Substitutions in an antibody against a helix-hairpin-helix protein

The target is a helix-hairpin-helix protein from Actinomycetes, possibly a single domain of it, and the binder is an antibody Fv.

Target sequence: MGTTGLAGPAPSRLTQRTGTDRTELPDRLGKPALRALAQAGISDLDAVAGHSRTELSALHGVGPRAIGILAELLAADGRDFRS

Starting heavy and light chains: VH: QVQLQQSGPGLVKPSGTLSLTCAVSGASISSYARYSWVRQSPGRGLEWIGGIYSSGRTNYSPSLKSRVTMSVDQPKNQFSLHLTSVTAADTAVYYCARGEIFFEYWGQGTLVTVSS VL: DIQLTQSPSSLSVSVGDRVTITCRASQAGYNIFAWYQQKPGKAPKLLLYAADNLQSGVPSRFSGSGSGTDFTLTISSLQPEDFATYYCQHIHGRYFFGGGTKVEIK

A model of the two together, with the target as the first chain:
Amino acid sequence: MGTTGLAGPAPSRLTQRTGTDRTELPDRLGKPALRALAQAGISDLDAVAGHSRTELSALHGVGPRAIGILAELLAADGRDFRS
Amino acid sequence: QVQLQQSGPGLVKPSGTLSLTCAVSGASISSYARYSWVRQSPGRGLEWIGGIYSSGRTNYSPSLKSRVTMSVDQPKNQFSLHLTSVTAADTAVYYCARGEIFFEYWGQGTLVTVSS
Amino acid sequence: DIQLTQSPSSLSVSVGDRVTITCRASQAGYNIFAWYQQKPGKAPKLLLYAADNLQSGVPSRFSGSGSGTDFTLTISSLQPEDFATYYCQHIHGRYFFGGGTKVEIK
Repeated sequence: MGTTGLAGPAPSRLTQRTGTDRTELPDRLGKPALRALAQAGISDLDAVAGHSRTELSALHGVGPRAIGILAELLAADGRDFRS
Repeated sequence: QVQLQQSGPGLVKPSGTLSLTCAVSGASISSYARYSWVRQSPGRGLEWIGGIYSSGRTNYSPSLKSRVTMSVDQPKNQFSLHLTSVTAADTAVYYCARGEIFFEYWGQGTLVTVSS
Repeated sequence: DIQLTQSPSSLSVSVGDRVTITCRASQAGYNIFAWYQQKPGKAPKLLLYAADNLQSGVPSRFSGSGSGTDFTLTISSLQPEDFATYYCQHIHGRYFFGGGTKVEIK
């Protein structure tokens, strides 16, 4: 499980605002994964939690490293992928 | 680089409210980072108090939840801790901390003494 | 609630010694572990994240291992600047710290 808790990431350009409480996804996921997630309508951790690991892994650009980072972000928030 | 600077009084009377603020410099308060408070006392070691996101969403330690409030002031790039009804058991060094998962950035620490 | 049992609580060791510190979680699960180093009068410093990854700037003599409920921090050859207190941390929605291990000169 490879993740980094390194210095705060640069501001993301992938934020979709639909109110004041929107959560973004961190830049350390990498541009291919962020682009693939955005194309699938997944712009924050709440949306990630609405999908299974298998569904997300099937997205072109979302590889094992990106899935590992997402899994850790979910777990740190006390959550998991959709089963 | 990102720095966390704490402020607030170091002496609080029993039954009073402990209030601390953490100013973030070198970066804006991030929507995906957690902004947490951790305390450390001689007898109890490190204890996570709770955390807040820029959205205002909070997660508090169950043992402290009834007495804890946290807030974010995005225009001032600050986040704050309030702990009510304090007793001598709340005497500790209080740290603010930041990270997406792990606490990479820490404030300098504030010794808060609860004393009559 | 997750409890972390860190052992030993203290060590008396010499420069050059191999140091091993263990941390046991009361439950397995989404086990995200970190190790922190703290020197007197200073805030803790992130040392290892996700059990076995070195934080930037941390010397390679530090290593971590483990999964599930049992995690280990190893210092392969202790240096004078490594005398400090070490804390493990478990993360799952909430943050839990071990009781600490004080590594002292002897």

The site combines a loop around E24, L25 and P26, the nearby helical residue R28, and a helix running through E72, L73, A75, A76 and D77. Numbering is sequential along each chain, with no antibody scheme applied. Antibody residues are marked heavy or light; all others belong to the target.

Every structure and change in binding here is a computed prediction, unconfirmed by measurement. Each step is compared with the parent, the best design up to that point.

Is heavy Y105→F predicted to make the antibody stickier? No, about equally sticky. This CDR-H3 tyrosine only grazes G8, and phenylalanine makes no lasting contact in the slightly altered pose. The hydroxyl appears to contribute little, and the parent stays.

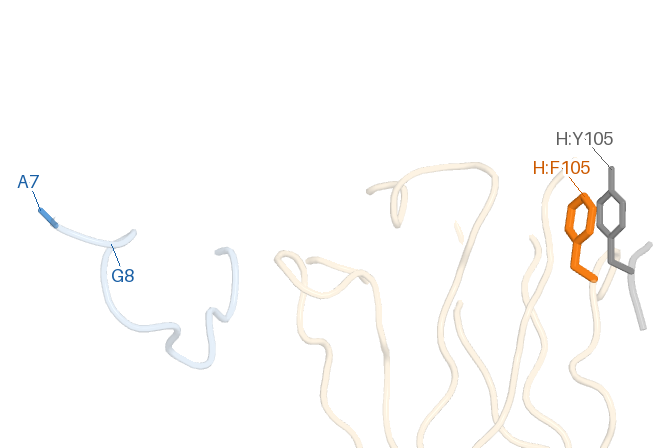
Heavy Y105→F near A7 and G8, with the old side chain in gray, the new one in orange and target residues in blue. Here and below, any dashes link polar atoms that lie close in one sampled model; the text goes by what most predictions agree on, which may be fewer bonds.

How does heavy E100→M look for predicted binding? Poor: it deteriorates, and the parent stays. The CDR-H3 glutamate rests against P26 and forms a salt bridge with R28. Methionine can offer nonpolar contact but no charge, so losing the bridge is a likely cause, although the variant cannot be placed reliably on the target.

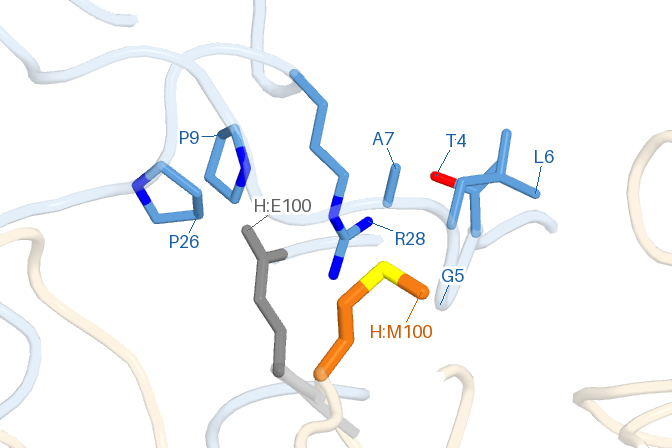
Heavy E100→M, laid onto the parent's pose, near P26 and R28.

Is heavy Y53→H/I101→F expected to give the target a stronger partner? No, a weaker one, so both are dropped. In the parent, heavy Y53 in CDR-H2 hydrogen-bonds to D77, while heavy I101 in CDR-H3 fits against E72, L73 and A76. The variant's position is uncertain. Histidine may fall short of D77, or phenylalanine may crowd the helix, but the effects cannot be separated.

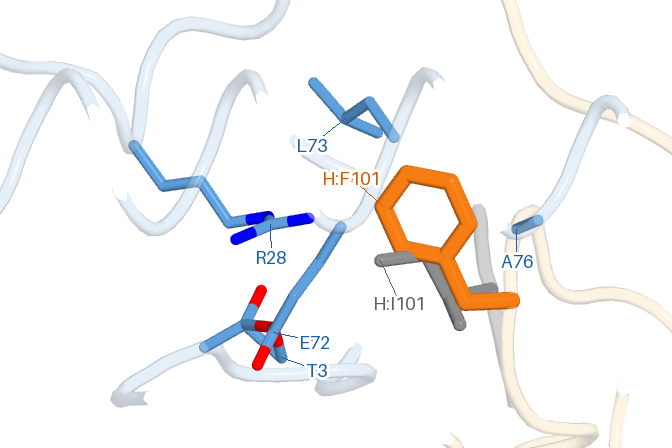
Heavy I101→F, laid onto the parent's pose, near E72, L73 and A76.

Would heavy E100→I/I101→D yield a better predicted binder? No, a worse one, with no dependable pose, and the parent stays. The pair removes the charge that meets R28 and puts a carboxylate where isoleucine lay against L73 and A76, close to the acidic E72. Either mismatch could account for the loss.

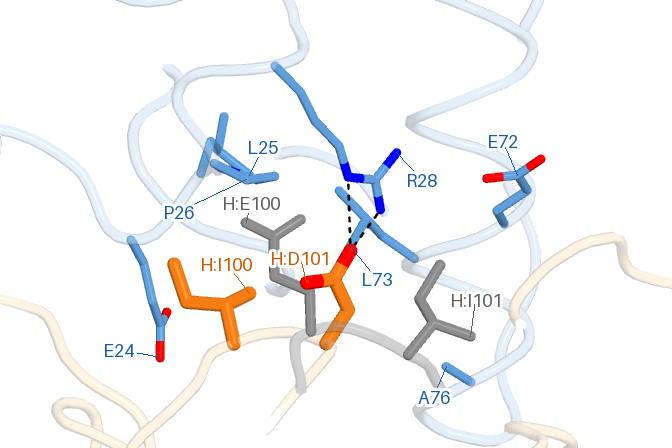
Heavy E100→I/I101→D near P26, R28, E72, L73 and A76.

Does heavy S55→Y make the modelled antibody stickier? No, about as sticky as the parent, which stays. The CDR-H2 serine has no regular contact, whereas tyrosine reaches D46. As the pose shifts, heavy R57 settles against D77 and R79, but heavy Y53 loses its hydrogen bond to D77 and light H92 leaves A75. Gains and losses seem to cancel.

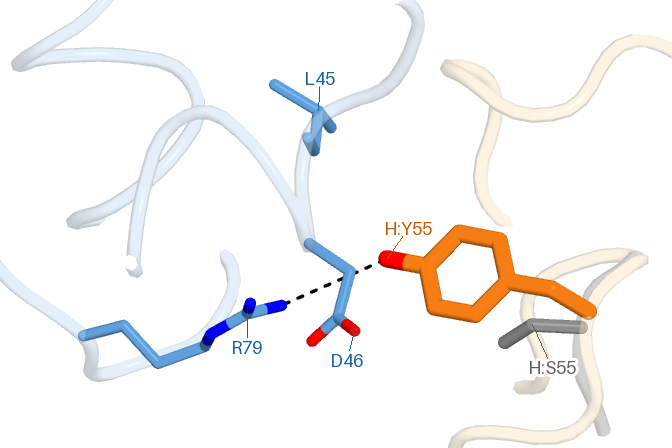
Heavy S55→Y near L45, D46 and R79, with the parent laid onto the new pose.

What is the computed outlook for heavy S55→F/light H92→N? Promising: binding improves, and this becomes the parent. Phenylalanine lies against E24, which serine did not engage. In CDR-L3, the histidine that pressed on A75 and G78 gives way to an asparagine that merely brushes the helix end.

The antibody shifts, bringing heavy Y32 against L73 and letting heavy R34 hydrogen-bond to that residue's backbone, while light G93 loses its backbone bond to A75. Added contact with both loop and helix may explain the gain, but neither substitution can be credited alone.

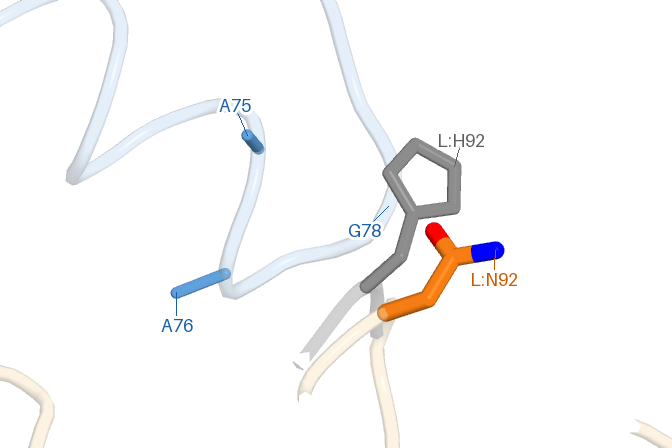
Light H92→N beside A75, A76 and G78.

Does heavy S54→G give the target a stronger partner in the predictions? No, a far weaker one, and it is discarded. This CDR-H2 serine has no persistent target contact, and the variant finds no convincing pose, so contacts do not explain the result. Glycine's flexibility might unsettle the loop that carries heavy Y53 and heavy F55.

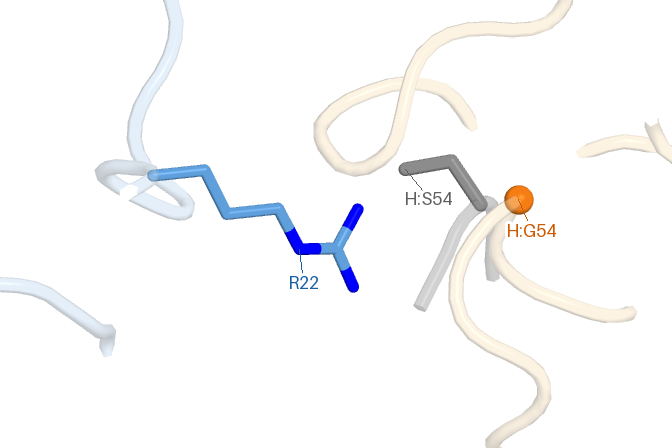
Heavy S54→G, laid onto the parent's pose, near R22.

Should we expect a better binder from heavy Y32→F? Yes, a better one, which becomes the parent. The CDR-H1 tyrosine sits against E24, L25, P26 and L73. Phenylalanine keeps these contacts and, with a shift in pose, also reaches L45. This largely nonpolar patch probably suits a ring with no hydroxyl to bury.

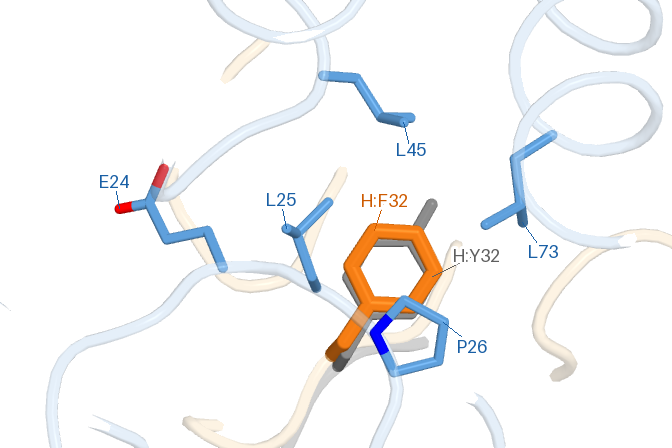
Heavy Y32→F among E24, L25, P26, L45 and L73.

Is heavy E100→S/light Y30→E predicted to be stickier? No, much less sticky, so the parent stays. Heavy E100 had paired with R28, and light Y30 in CDR-L1 had covered A75. The variant docks differently: the serine touches H51 and hydrogen-bonds to E55, while the new glutamate pairs with R35 and contacts Q39. These new polar contacts apparently cannot make up for those lost at the original site.

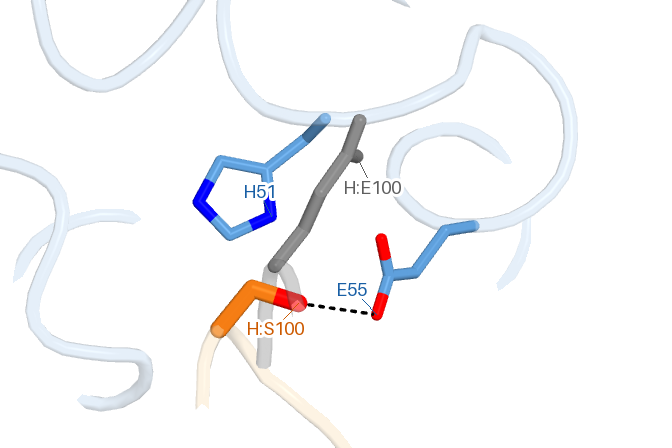
Heavy E100→S near H51 and E55, with the parent laid onto the new pose.

How does binding look in the model with heavy R57→A/light G93→P? Very poor: it falls sharply, no pose is trustworthy, and both are dropped. Heavy R57 in CDR-H2 forms a salt bridge with D46, though it also lies near the like-charged R79. Light G93 in CDR-L3 bonds backbone to backbone with A76. Alanine removes the charge, while proline restricts the backbone and lacks an amide hydrogen, so either could be responsible.

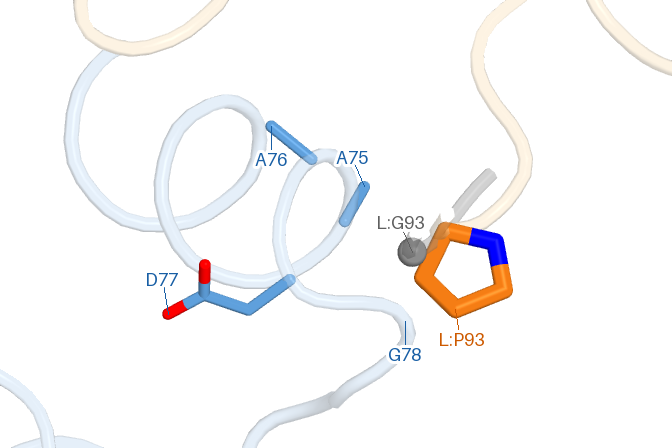
Light G93→P, laid onto the parent's pose, beside A75, A76, D77 and G78.

Is heavy F55→L expected to make a stronger partner? No, an equivalent one, and phenylalanine is kept. Leucine preserves the contact with E24, adds a backbone hydrogen bond to it and touches R22. In the shifted pose, heavy Y53 trades packing on D77 for E24, and heavy R57 pairs with E24. An aromatic ring seems unnecessary here.

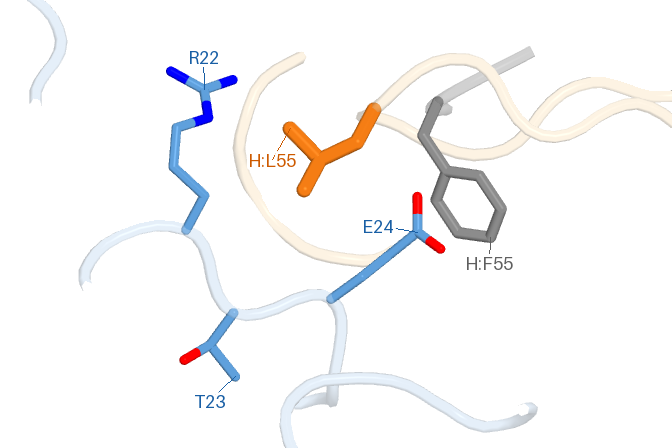
Heavy F55→L beside R22, T23 and E24.

Would heavy F32→Y/light N92→R be a better binder, as computed? No, a far worse one, and the parent stays. The pose moves, and tyrosine keeps E24, P26 and L73 but loses L25 and L45. Arginine only skims A75, where asparagine had skimmed A75, A76 and G78. Restoring the hydroxyl reverses an earlier gain and probably explains part of the drop; the bulky arginine may add to it.

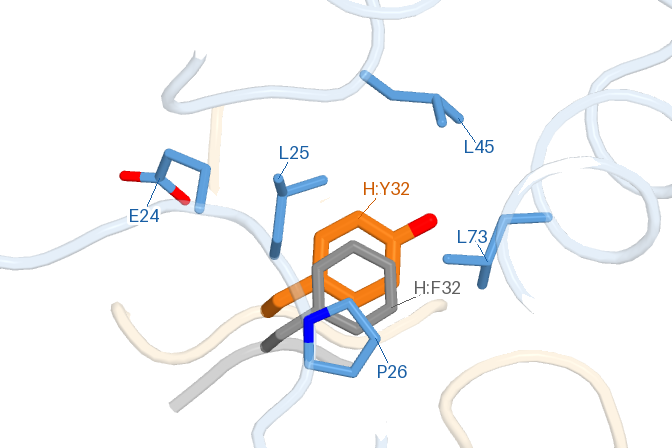
Heavy F32→Y among E24, L25, P26, L45 and L73.

Does heavy R34→W/Y53→H make the predicted complex stickier? No, far less sticky, so neither is kept. Heavy R34 in CDR-H1 bonds to the L73 backbone and forms a salt bridge with D77, which also accepts a hydrogen bond from heavy Y53. In the variant's different pose, tryptophan rests on A76 and D77, and histidine has no stable contact. Depriving D77 of these polar partners is a plausible cause.

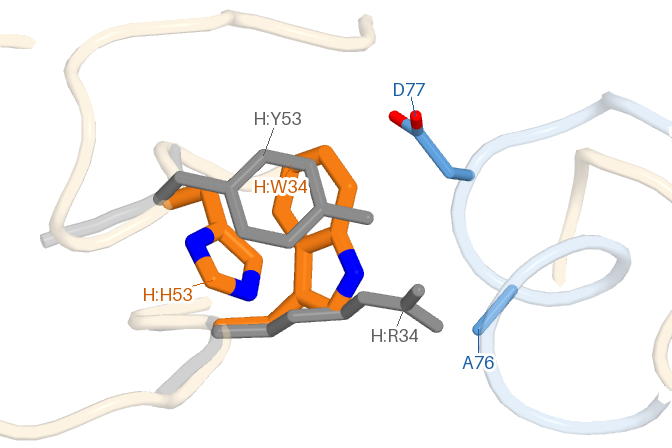
Heavy R34→W/Y53→H near A76 and D77, with the parent laid onto the new pose.

How does heavy F32→L/R34→Q look for predicted binding? Very poor: it deteriorates greatly, with no reliable placement, and the parent stays. Leucine may fill the patch between P26, L45 and L73 less well than the ring, and neutral glutamine cannot reproduce arginine's salt bridge to D77. Their shares of the loss are unknown.

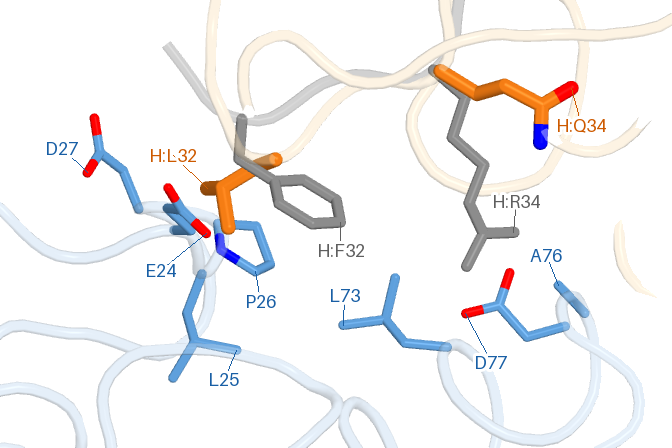
Heavy F32→L/R34→Q near E24, L25, P26, L73 and D77.

Does light I32→L/I91→V give the target a stronger modelled partner? Yes, a stronger one, and it becomes the parent. Leucine in CDR-L1 still contacts A75 and A76, and the smaller valine in CDR-L3 still contacts A76. The differences appear elsewhere: heavy Y53 meets E24, while heavy F55 reaches R22 and forms a backbone hydrogen bond to E24. Together, the reshaped side chains may let the heavy chain settle closer to the target's loop.

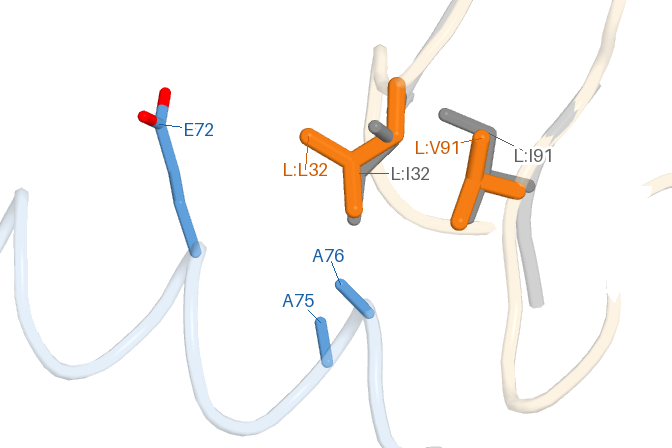
Light I32→L/I91→V beside E72, A75 and A76.

Would heavy A33→G/F55→S give a better binder in the predictions? No, a worse one, so the parent stays. Neither residue at heavy 33 in CDR-H1 holds a target contact. Serine at heavy 55 gives up R22 and the backbone bond, scarcely reaching E24, and heavy Y53 also leaves E24. That lost packing is a likely cause, though glycine could also loosen CDR-H1.

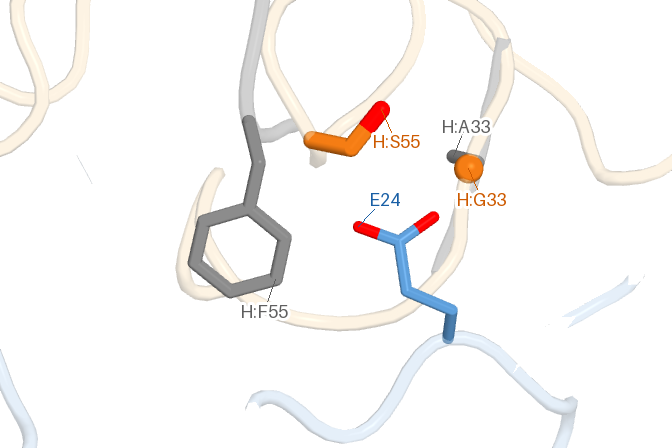
Heavy A33→G/F55→S near E24, with the parent laid onto the new pose.

The best design overall carries heavy Y32→F/S55→F and light I32→L/I91→V/H92→N. It is predicted to bind far better than the starting antibody, with moderate confidence in its interface.

Final heavy and light chains: VH: QVQLQQSGPGLVKPSGTLSLTCAVSGASISSFARYSWVRQSPGRGLEWIGGIYSFGRTNYSPSLKSRVTMSVDQPKNQFSLHLTSVTAADTAVYYCARGEIFFEYWGQGTLVTVSS VL: DIQLTQSPSSLSVSVGDRVTITCRASQAGYNLFAWYQQKPGKAPKLLLYAADNLQSGVPSRFSGSGSGTDFTLTISSLQPEDFATYYCQHVNGRYFFGGGTKVEIK

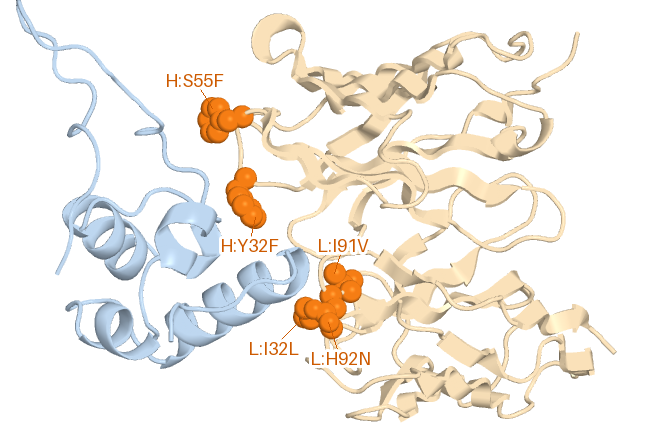
The whole final complex, with the target in pale blue, the antibody in pale orange and side chains that differ from the start as orange spheres.

For this target, the predictions favor nonpolar packing flanked by matched charges. Heavy 32 does best with phenylalanine against L25, P26, L45 and L73, and heavy 55 accepts phenylalanine or leucine beside E24. The helix face around A75 and A76 suits aliphatic side chains at heavy 101, light 32 and light 91, alongside light Y30 and the backbone of light G93. Among the polar contacts, the predictions favor keeping heavy E100 opposite R28 and heavy R34, heavy Y53 and heavy R57 around D77, with heavy R57 also reaching D46.

The clearest things to avoid, each tested alone, are an uncharged methionine at heavy 100, glycine at heavy 54 and tyrosine's hydroxyl at heavy 32. Removing the partners of D77, enlarging or charging heavy 101, returning heavy 55 to serine, or placing glutamate at light 30, arginine at light 92 or proline at light 93 also looks unfavorable, though that evidence comes only from paired substitutions.